Scientist: A loop glutamine in the DIX domain of human dishevelled homolog DVL-3 meets both chains of our antibody Fv.

The target reads: MGETKIIYHLDGQETPYLVKLPLPAERVTLADFKGVLQRPSYKFFFKSMDDDFGVVKEEISDDNAKLPCFNGRVVSWLVSAE

The starting antibody reads: VH: QVQLQESGPGLVKPSETLSLTCTVSGFSVSGDNWHWVRQAPGKGLEWLGVILIGGETYYNTPFTSRLTISVDTSKNQFSLKLSSVTAADTAVYYCARQPYFGLDHWGQGTLVTVSS VL: EIVLTQSPDFQSVTPKEKVTITCRASQSVHYELHWYQQKPDQSPKLLIKHATTLASGIPSRFSGSGSGTDFTLTINSLEAEDAATYYCQQGFEAPQTFGQGTKLEIK

The predicted pose of the binder on its target:
Amino acid sequence: MGETKIIYHLDGQETPYLVKLPLPAERVTLADFKGVLQRPSYKFFFKSMDDDFGVVKEEISDDNAKLPCFNGRVVSWLVSAE
Amino acid sequence: QVQLQESGPGLVKPSETLSLTCTVSGFSVSGDNWHWVRQAPGKGLEWLGVILIGGETYYNTPFTSRLTISVDTSKNQFSLKLSSVTAADTAVYYCARQPYFGLDHWGQGTLVTVSS
Amino acid sequence: EIVLTQSPDFQSVTPKEKVTITCRASQSVHYELHWYQQKPDQSPKLLIKHATTLASGIPSRFSGSGSGTDFTLTINSLEAEDAATYYCQQGFEAPQTFGQGTKLEIK
């Protein structure tokens, strides 16, 4: 089984957390990440590549969506919705 | 190897506070999510709540006003306090670890009886 | 709150037979469904994580399937030691919930 490294920042904290999900990068979904983190009132932003603007923070809200991965890692920012 | 051990009084009087501690060995308490689950005699499992990495807590709906889960990193422990107990709170209480998917390590459980 | 309903509540089975236990969620929990075995006077033990993945040290006669709202635990050839109560649990969102349990007995 492969492994996916996810680096995530909570509410703008400068020092991120690192989690290693025991799933290959091509299979990891937002639902999997939510199941590990258990933070239902957060919005999830991911480092993503936009054709026009380059690197952006993209909100992903589709639980079935695969997470964007760069150099073997997913980079995320979690923002409290309330 | 990871081990979890619940400890605390086995008998608590009605209206008082039930207080339990889970001692974690073989792993840092600050590295995972930690759950409390209970089981009334002859009944199923009831999820009480979780303390997450970073200290945020979530509690099952019936317990939001009575339950506190906390962590003590210096002792490598996490704790449960349940206030205003009644006989309905008599149960075996388990602590459990969530590293990724599922609760992969459980304590052996401790029976708490609420009685005069 | 996500309600998990197991079927059956109890089942009496003969060794070597195939056993199927189902768990239905009131809304999608994706793959975040886990199965536990609990023998009398013991703590629950994780059997299947993430709907289909066998937990460490669990015999290969156990398997899990399903996603979304409908999940199945299968014991391919029942052993006498498999007499226990089985629970499903959703770990998708708090408050986390357990099914009501399925008790297996040996005939």
């Amino acid at each position: 089984m492969g492994e996916t490294k996810i680096i995530y920042h909570l509410d703008g904290q400068e020092t991120p957390y690192l989690v290693k999900l025991p799933l290959p990068a091509e299979r990891v979904t937002l639902a999997d990440f939510k199941g590990v983190l258990q933070r239902p009132s957060y919005k999830f932003f991911f480092k993503s590549m936009d054709d026009d603007f380059g690197v952006v923070k993209e909100e992903i809200s589709d639980d079935n969506a695969k997470l964007p991965c760069f150099n073997g890692r997913v980079v995320s920012w979690l923002v409290s919705a309330e | 190897q990871v081990q979890l051990q619940e400890s605390g009084p086995g008998l608590v009087k009605p209206s008082e506070t039930l207080s339990l501690t889970c001692t974690v060995s073989g792993f840092s308490v600050s590295g995972d999510n930690w759950h409390w689950v209970r089981q009334a005699p002859g009944k199923g499992l009831e999820w009480l709540g979780v303390i997450l990495i970073g200290g945020e807590t979530y509690y099952n709906t019936p317990f939001t006003s009575r339950l506190t889960i906390s962590v003590d990193t210096s002792k490598n422990q996490f704790s449960l306090k349940l206030s205003s107990v009644t006989a309905a709170d008599t149960a075996v209480y388990y602590c459990a670890r969530q590293p990724y998917f599922g609760l992969d390590h459980w304590g052996q459980g401790t029976l708490v009886t609420v009685s005069s | 709150e996500i309600v998990l309903t197991q079927s059956p509540d109890f089942q009496s089975v003969t060794p070597k037979e195939k056993v199927t236990i189902t768990c239905r969620a009131s809304q999608s929990v994706h793959y975040e469904l886990h199965w536990y075995q609990q023998k009398p006077d013991q703590s629950p033990k994780l059997l299947i994580k993430h709907a289909t993945t066998l937990a460490s040290g669990i015999p290969s006669r156990f398997s899990g399937s399903g996603s979304g709202t409908d999940f199945t635990l299968t014991i391919n050839s029942l052993e006498a030691e498999d007499a226990a109560t089985y629970y499903c649990q959703q770990g998708f969102e708090a408050p986390q919930t357990f099914g009501q349990g399925t008790k297996l007995e040996i005939k």

How does it sit?

Colleague: That glutamine, Gln38, hydrogen-bonds to the light chain (LC) and lies against the heavy chain (HC), just beyond a helix that both chains touch. Binder residues carry HC or LC, the others are the target's, and numbering is sequential along each chain. All structures and binding effects here are computed, not measured.

Scientist: What does HC Glu56Tyr/LC Phe92Ser do?

Colleague: Predicted binding is greatly reduced against the starting design, our reference. HC Glu56 forms a salt bridge with Arg39 and a hydrogen bond with Tyr42, while LC Phe92 rests on Ala31 and Lys34. The variant has no reliable pose, and losing either the charge or the LC ring could be responsible.

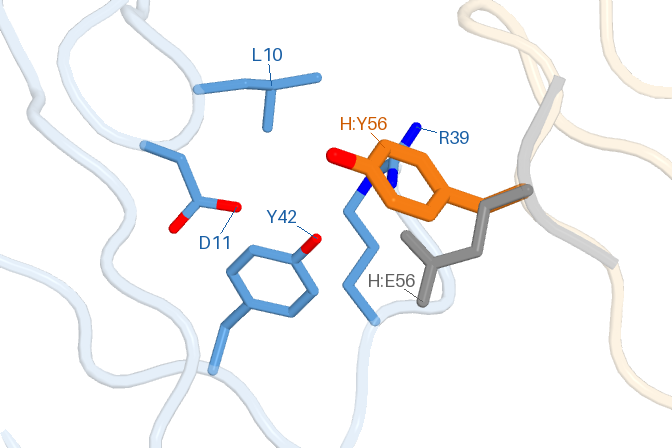
HC Glu56Tyr overlaid on the reference pose near Arg39 and Tyr42, with the old side chain gray, the new orange and target residues blue. These views use one predicted model apiece and draw its polar contacts as dashes; the text follows the consensus of the predictions, so the two can differ.

Scientist: And HC Phe101Val?

Colleague: It ranks far worse. The phenylalanine in CDR-H3 spans Pro22, Leu23, Asp32 and Val36. Valine probably cannot cover that largely nonpolar patch, though the modelled complex is too uncertain to show its contacts.

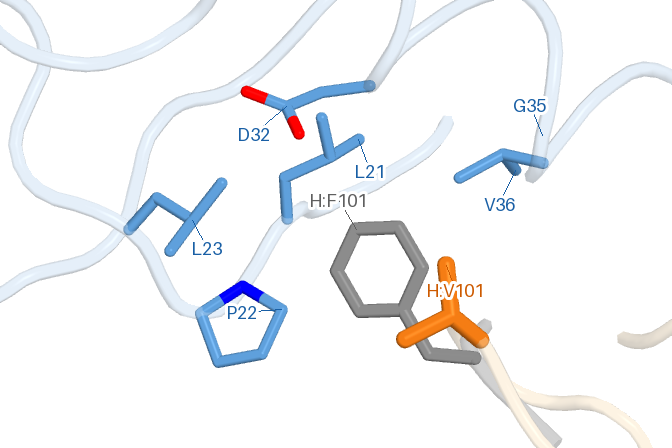
HC Phe101Val beside Pro22, Leu23, Asp32 and Val36.

Scientist: What about HC Leu52Gly?

Colleague: It is predicted to be harmless, but the reference stays. Leucine lies against Gln38 and Arg39, whereas glycine makes no lasting contact. HC Glu56 gains packing against Arg39, which may compensate.

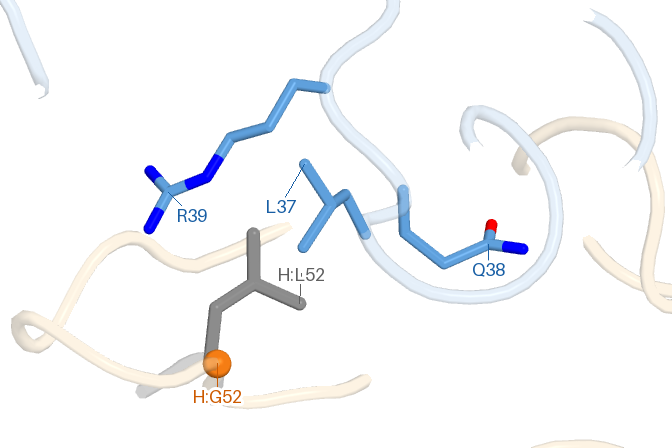
HC Leu52Gly near Leu37, Gln38 and Arg39.

Scientist: How does HC Glu56Trp/HC Tyr100Leu fare?

Colleague: It is a much poorer predicted binder. It gives up the acid paired with Arg39 and the ring resting on Pro22, and no dependable placement emerges. The two mutations' effects cannot be separated.

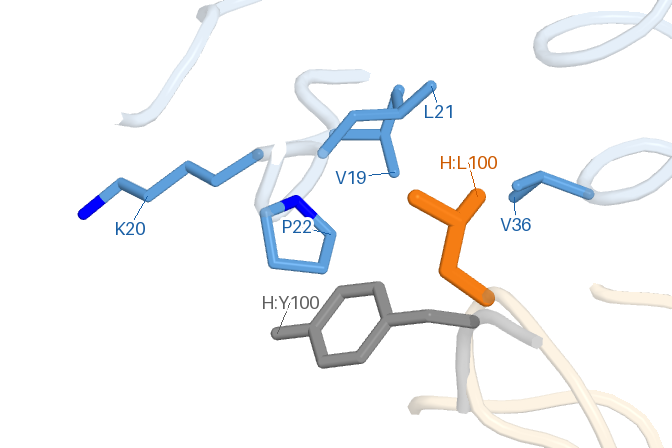
HC Tyr100Leu overlaid on the reference pose near Val19, Pro22 and Val36.

Scientist: What happens with HC Phe101Arg/LC Glu32Gln?

Colleague: The pair is predicted to be very harmful. LC Glu32 touches Gly35 and sits near the like-charged Asp32, so neutralizing it seems reasonable, but arginine puts a charge where phenylalanine covers nonpolar side chains. That may dominate, although there is no trustworthy pose to check.

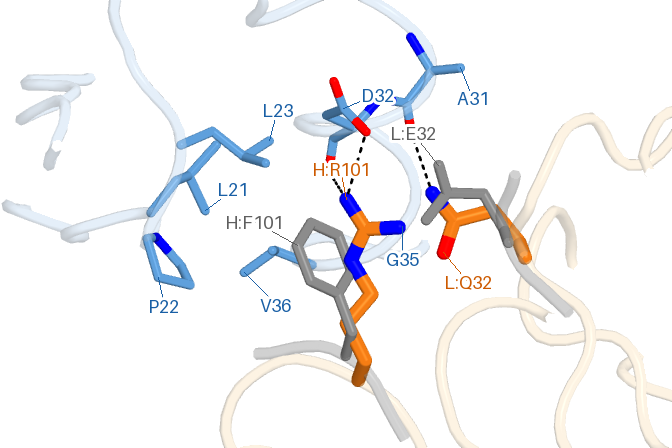
HC Phe101Arg/LC Glu32Gln around Pro22, Leu23, Asp32 and Gly35.

Scientist: And HC Gly54Phe/LC Glu32Asp?

Colleague: This ranks far worse. HC Gly54 only grazes Tyr17, and a ring might crowd that spot or strain the loop, while LC Asp32 retains the negative charge. With the variant's placement unresolved, either could matter.

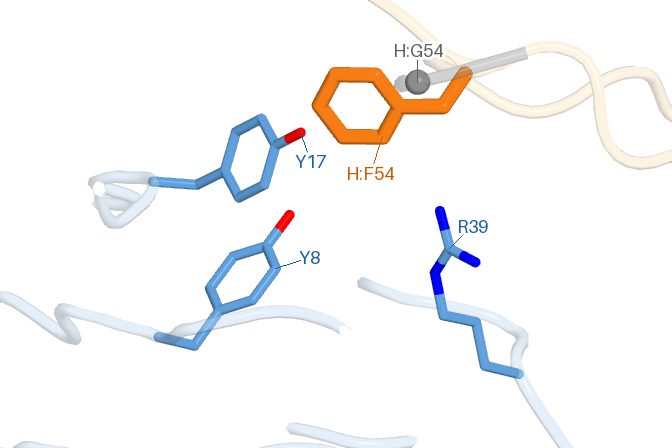
HC Gly54Phe near Tyr8, Tyr17 and Arg39.

Scientist: What does HC Gln98Met change?

Colleague: Predicted binding is essentially unchanged, so glutamine stays. Its hydrogen bonds to the backbone of Gly35 and Val36 give way to faint contact with Gly35 and Gln38, while HC Glu56 gains packing against Tyr42. Those bonds appear dispensable here.

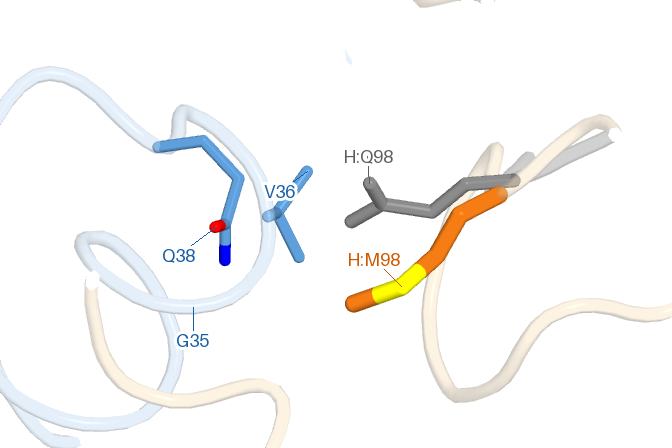
HC Gln98Met beside Gly35, Val36 and Gln38.

Scientist: How about LC Ala94Gln?

Colleague: It is predicted to be helpful and becomes the reference. Alanine scarcely reaches Gln38 from CDR-L3. Glutamine hydrogen-bonds to that residue's backbone and side chain and lies against Pro40, while LC Phe92 picks up Asp63. The longer reach probably helps.

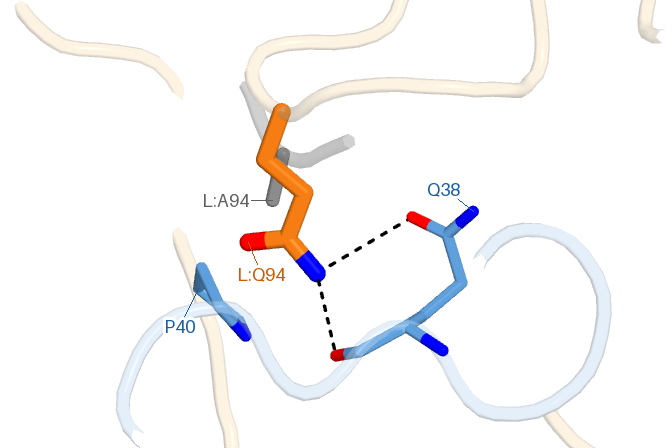
LC Ala94Gln with Gln38 and Pro40.

Scientist: And LC Gln96Tyr?

Colleague: Predicted binding is reduced. Tyrosine keeps the hydrogen bond to Gln38 and adds packing there, but LC Phe92 loses Lys34. The bulky ring may shift the surrounding loop.

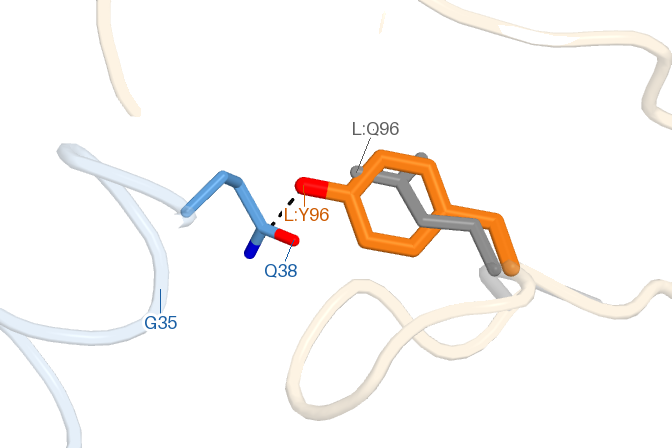
LC Gln96Tyr near Gly35 and Gln38.

Scientist: What does HC Tyr100Leu do alone?

Colleague: It ranks worse. In this reference, tyrosine covers Val19, Lys20 and Pro22, whereas leucine meets Pro22 and Val36. LC Glu32 gains contact with Gly35, but HC Phe101 loses Pro22 and Leu23, suggesting poorer coverage of the patch in this setting.

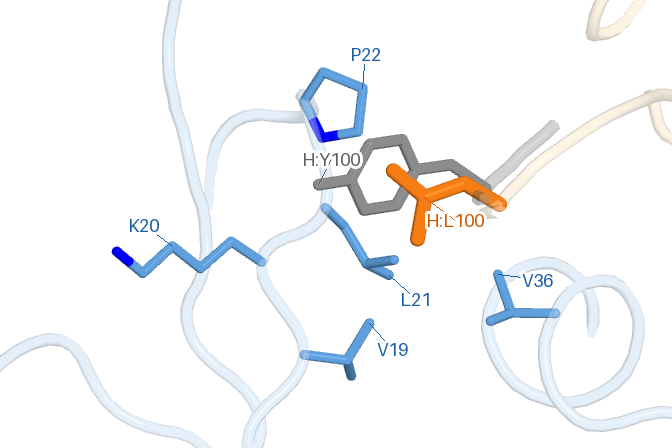
HC Tyr100Leu among Val19, Lys20, Pro22 and Val36.

Scientist: What about LC Gln96Asn?

Colleague: Predicted binding is improved, and this becomes the reference. The shorter amide still hydrogen-bonds to Gln38, and HC Gln98 gains a bond to the Val36 backbone. Together with the tyrosine result, this suggests that a compact partner fits best.

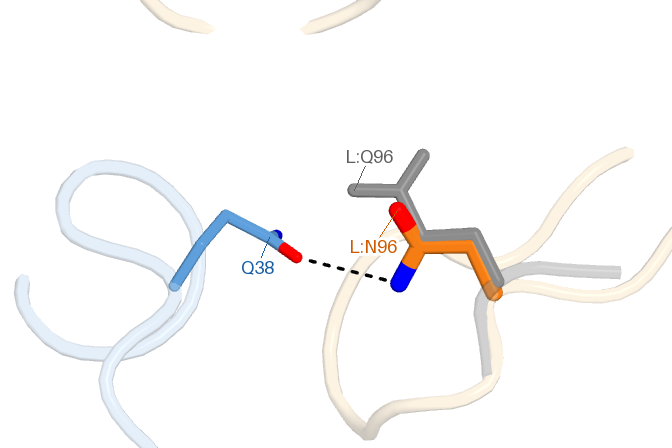
LC Gln96Asn beside Gln38.

Scientist: How does LC His30Gln fare?

Colleague: It is a far poorer predicted binder. Both side chains touch Ala31 and Asp63 and hydrogen-bond to Asn64. LC Phe92 loses Lys34, but the contacts hardly explain so large a drop.

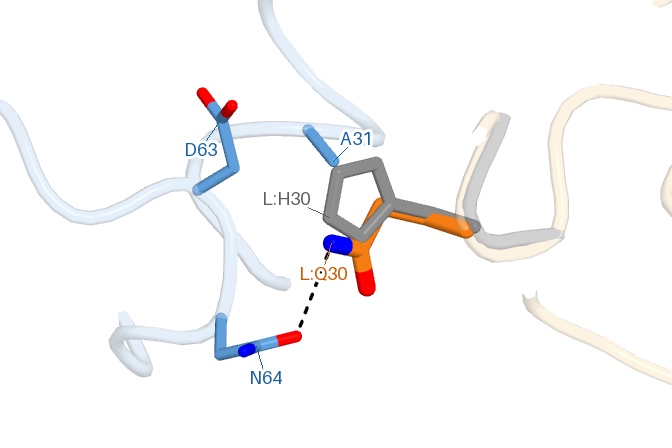
LC His30Gln with Ala31, Asp63 and Asn64.

Scientist: And HC Asn33Asp?

Colleague: It is predicted to be strongly harmful. Asparagine hydrogen-bonds to the Val36 backbone, while aspartate only brushes Val36, Leu37 and Gln38. HC Gln98 also loses its Val36 bond, and HC Tyr100 loses Val19. A backbone carbonyl probably needs a donor here, which aspartate cannot supply.

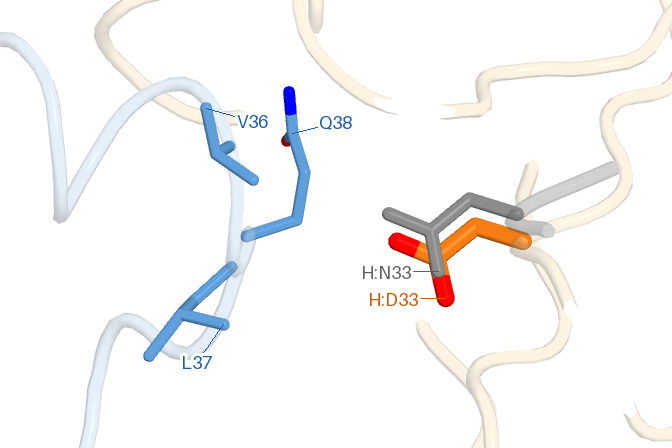
HC Asn33Asp near Val36, Leu37 and Gln38.

Scientist: What happens with LC Gln94Leu?

Colleague: It ranks about the same, and glutamine is retained. Leucine trades the hydrogen bonds to Gln38 for packing and still meets Pro40. LC Gly91 loses its backbone bond to Gln38, while HC Gln98 gains a bond and packing there. Filling this space may matter more than polarity.

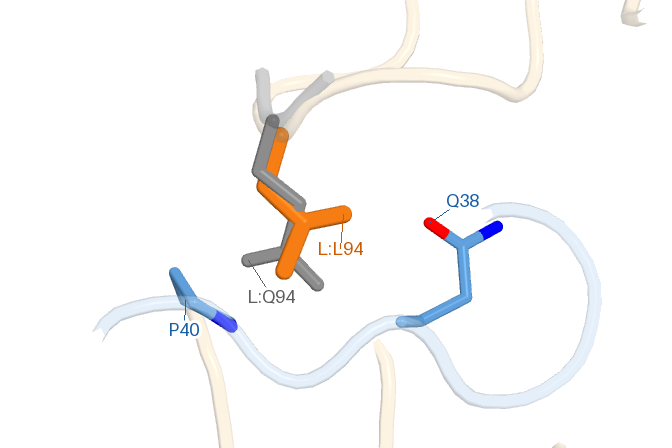
LC Gln94Leu beside Gln38 and Pro40.

Scientist: How about LC Glu93Asp?

Colleague: It is a better predicted binder and takes over as the reference. Glutamate has no consistent target contact, and aspartate merely skims Pro40. HC Gln98 gains packing against Gln38, and LC Glu32 against Gly35, so the benefit may be indirect.

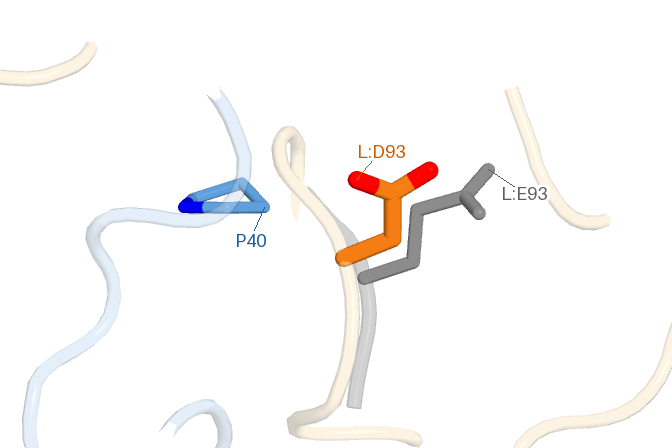
LC Glu93Asp near Pro40.

Scientist: And HC Tyr100Leu/LC Glu32Ile?

Colleague: The pair ranks better and is carried forward. Leucine exchanges tyrosine's Val19 contact for Val36, keeping Pro22. Isoleucine keeps Gly35, drops Ala31 and removes the like charge beside Asp32. HC Gln98 gains a hydrogen bond to Gln38, while HC Phe101 loses Pro22. Since leucine alone ranks worse in an earlier reference, relief of repulsion is a plausible cause, but no variant isolates LC Glu32Ile.

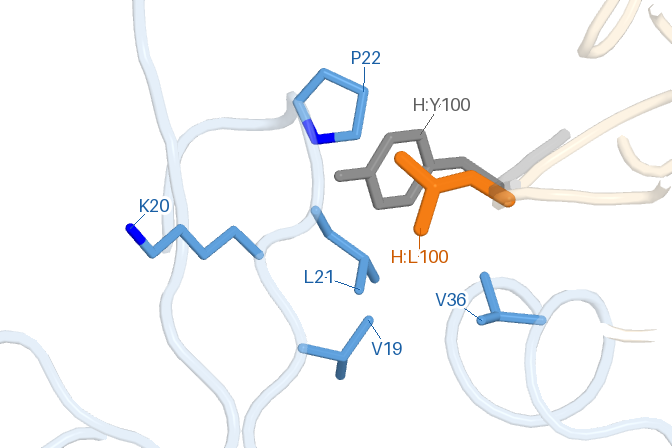
HC Tyr100Leu near Val19, Pro22 and Val36.

Scientist: Which design is best overall?

Colleague: That last variant, which ranks far better than the start and has a confidently predicted interface. It carries HC Tyr100Leu/LC Glu32Ile/LC Glu93Asp/LC Ala94Gln/LC Gln96Asn.

It reads: VH: QVQLQESGPGLVKPSETLSLTCTVSGFSVSGDNWHWVRQAPGKGLEWLGVILIGGETYYNTPFTSRLTISVDTSKNQFSLKLSSVTAADTAVYYCARQPLFGLDHWGQGTLVTVSS VL: EIVLTQSPDFQSVTPKEKVTITCRASQSVHYILHWYQQKPDQSPKLLIKHATTLASGIPSRFSGSGSGTDFTLTINSLEAEDAATYYCQQGFDQPNTFGQGTKLEIK

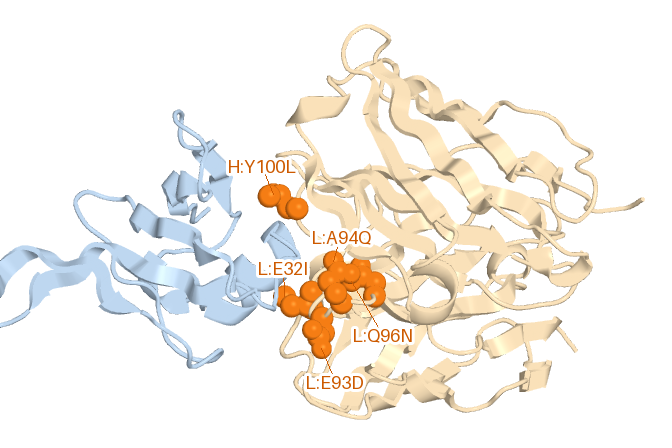
The final complex, with the target pale blue, the binder pale orange and side chains that differ from the start as orange spheres.

Scientist: So what does this target want from a binder?

Colleague: The predictions favor surrounding Gln38, with a compact amide at LC 96, glutamine or leucine at LC 94 reaching Pro40, and aspartate nearby at LC 93. Along the helix, they favor the ring of HC Phe101, the hydrogen-bond donor of HC Asn33 and histidine at LC 30. Isoleucine at LC 32 and leucine at HC 100 are supported as a pair. HC Glu56 against Arg39 and LC Phe92 against Ala31 and Lys34 look worth keeping, though that evidence comes only from double mutations. HC 52 and HC 98 appear more forgiving.

The predictions disfavor shrinking HC Phe101, placing an acid at HC 33, adding bulk at LC 96 and, less certainly, leaving a negative charge beside the target's Asp32.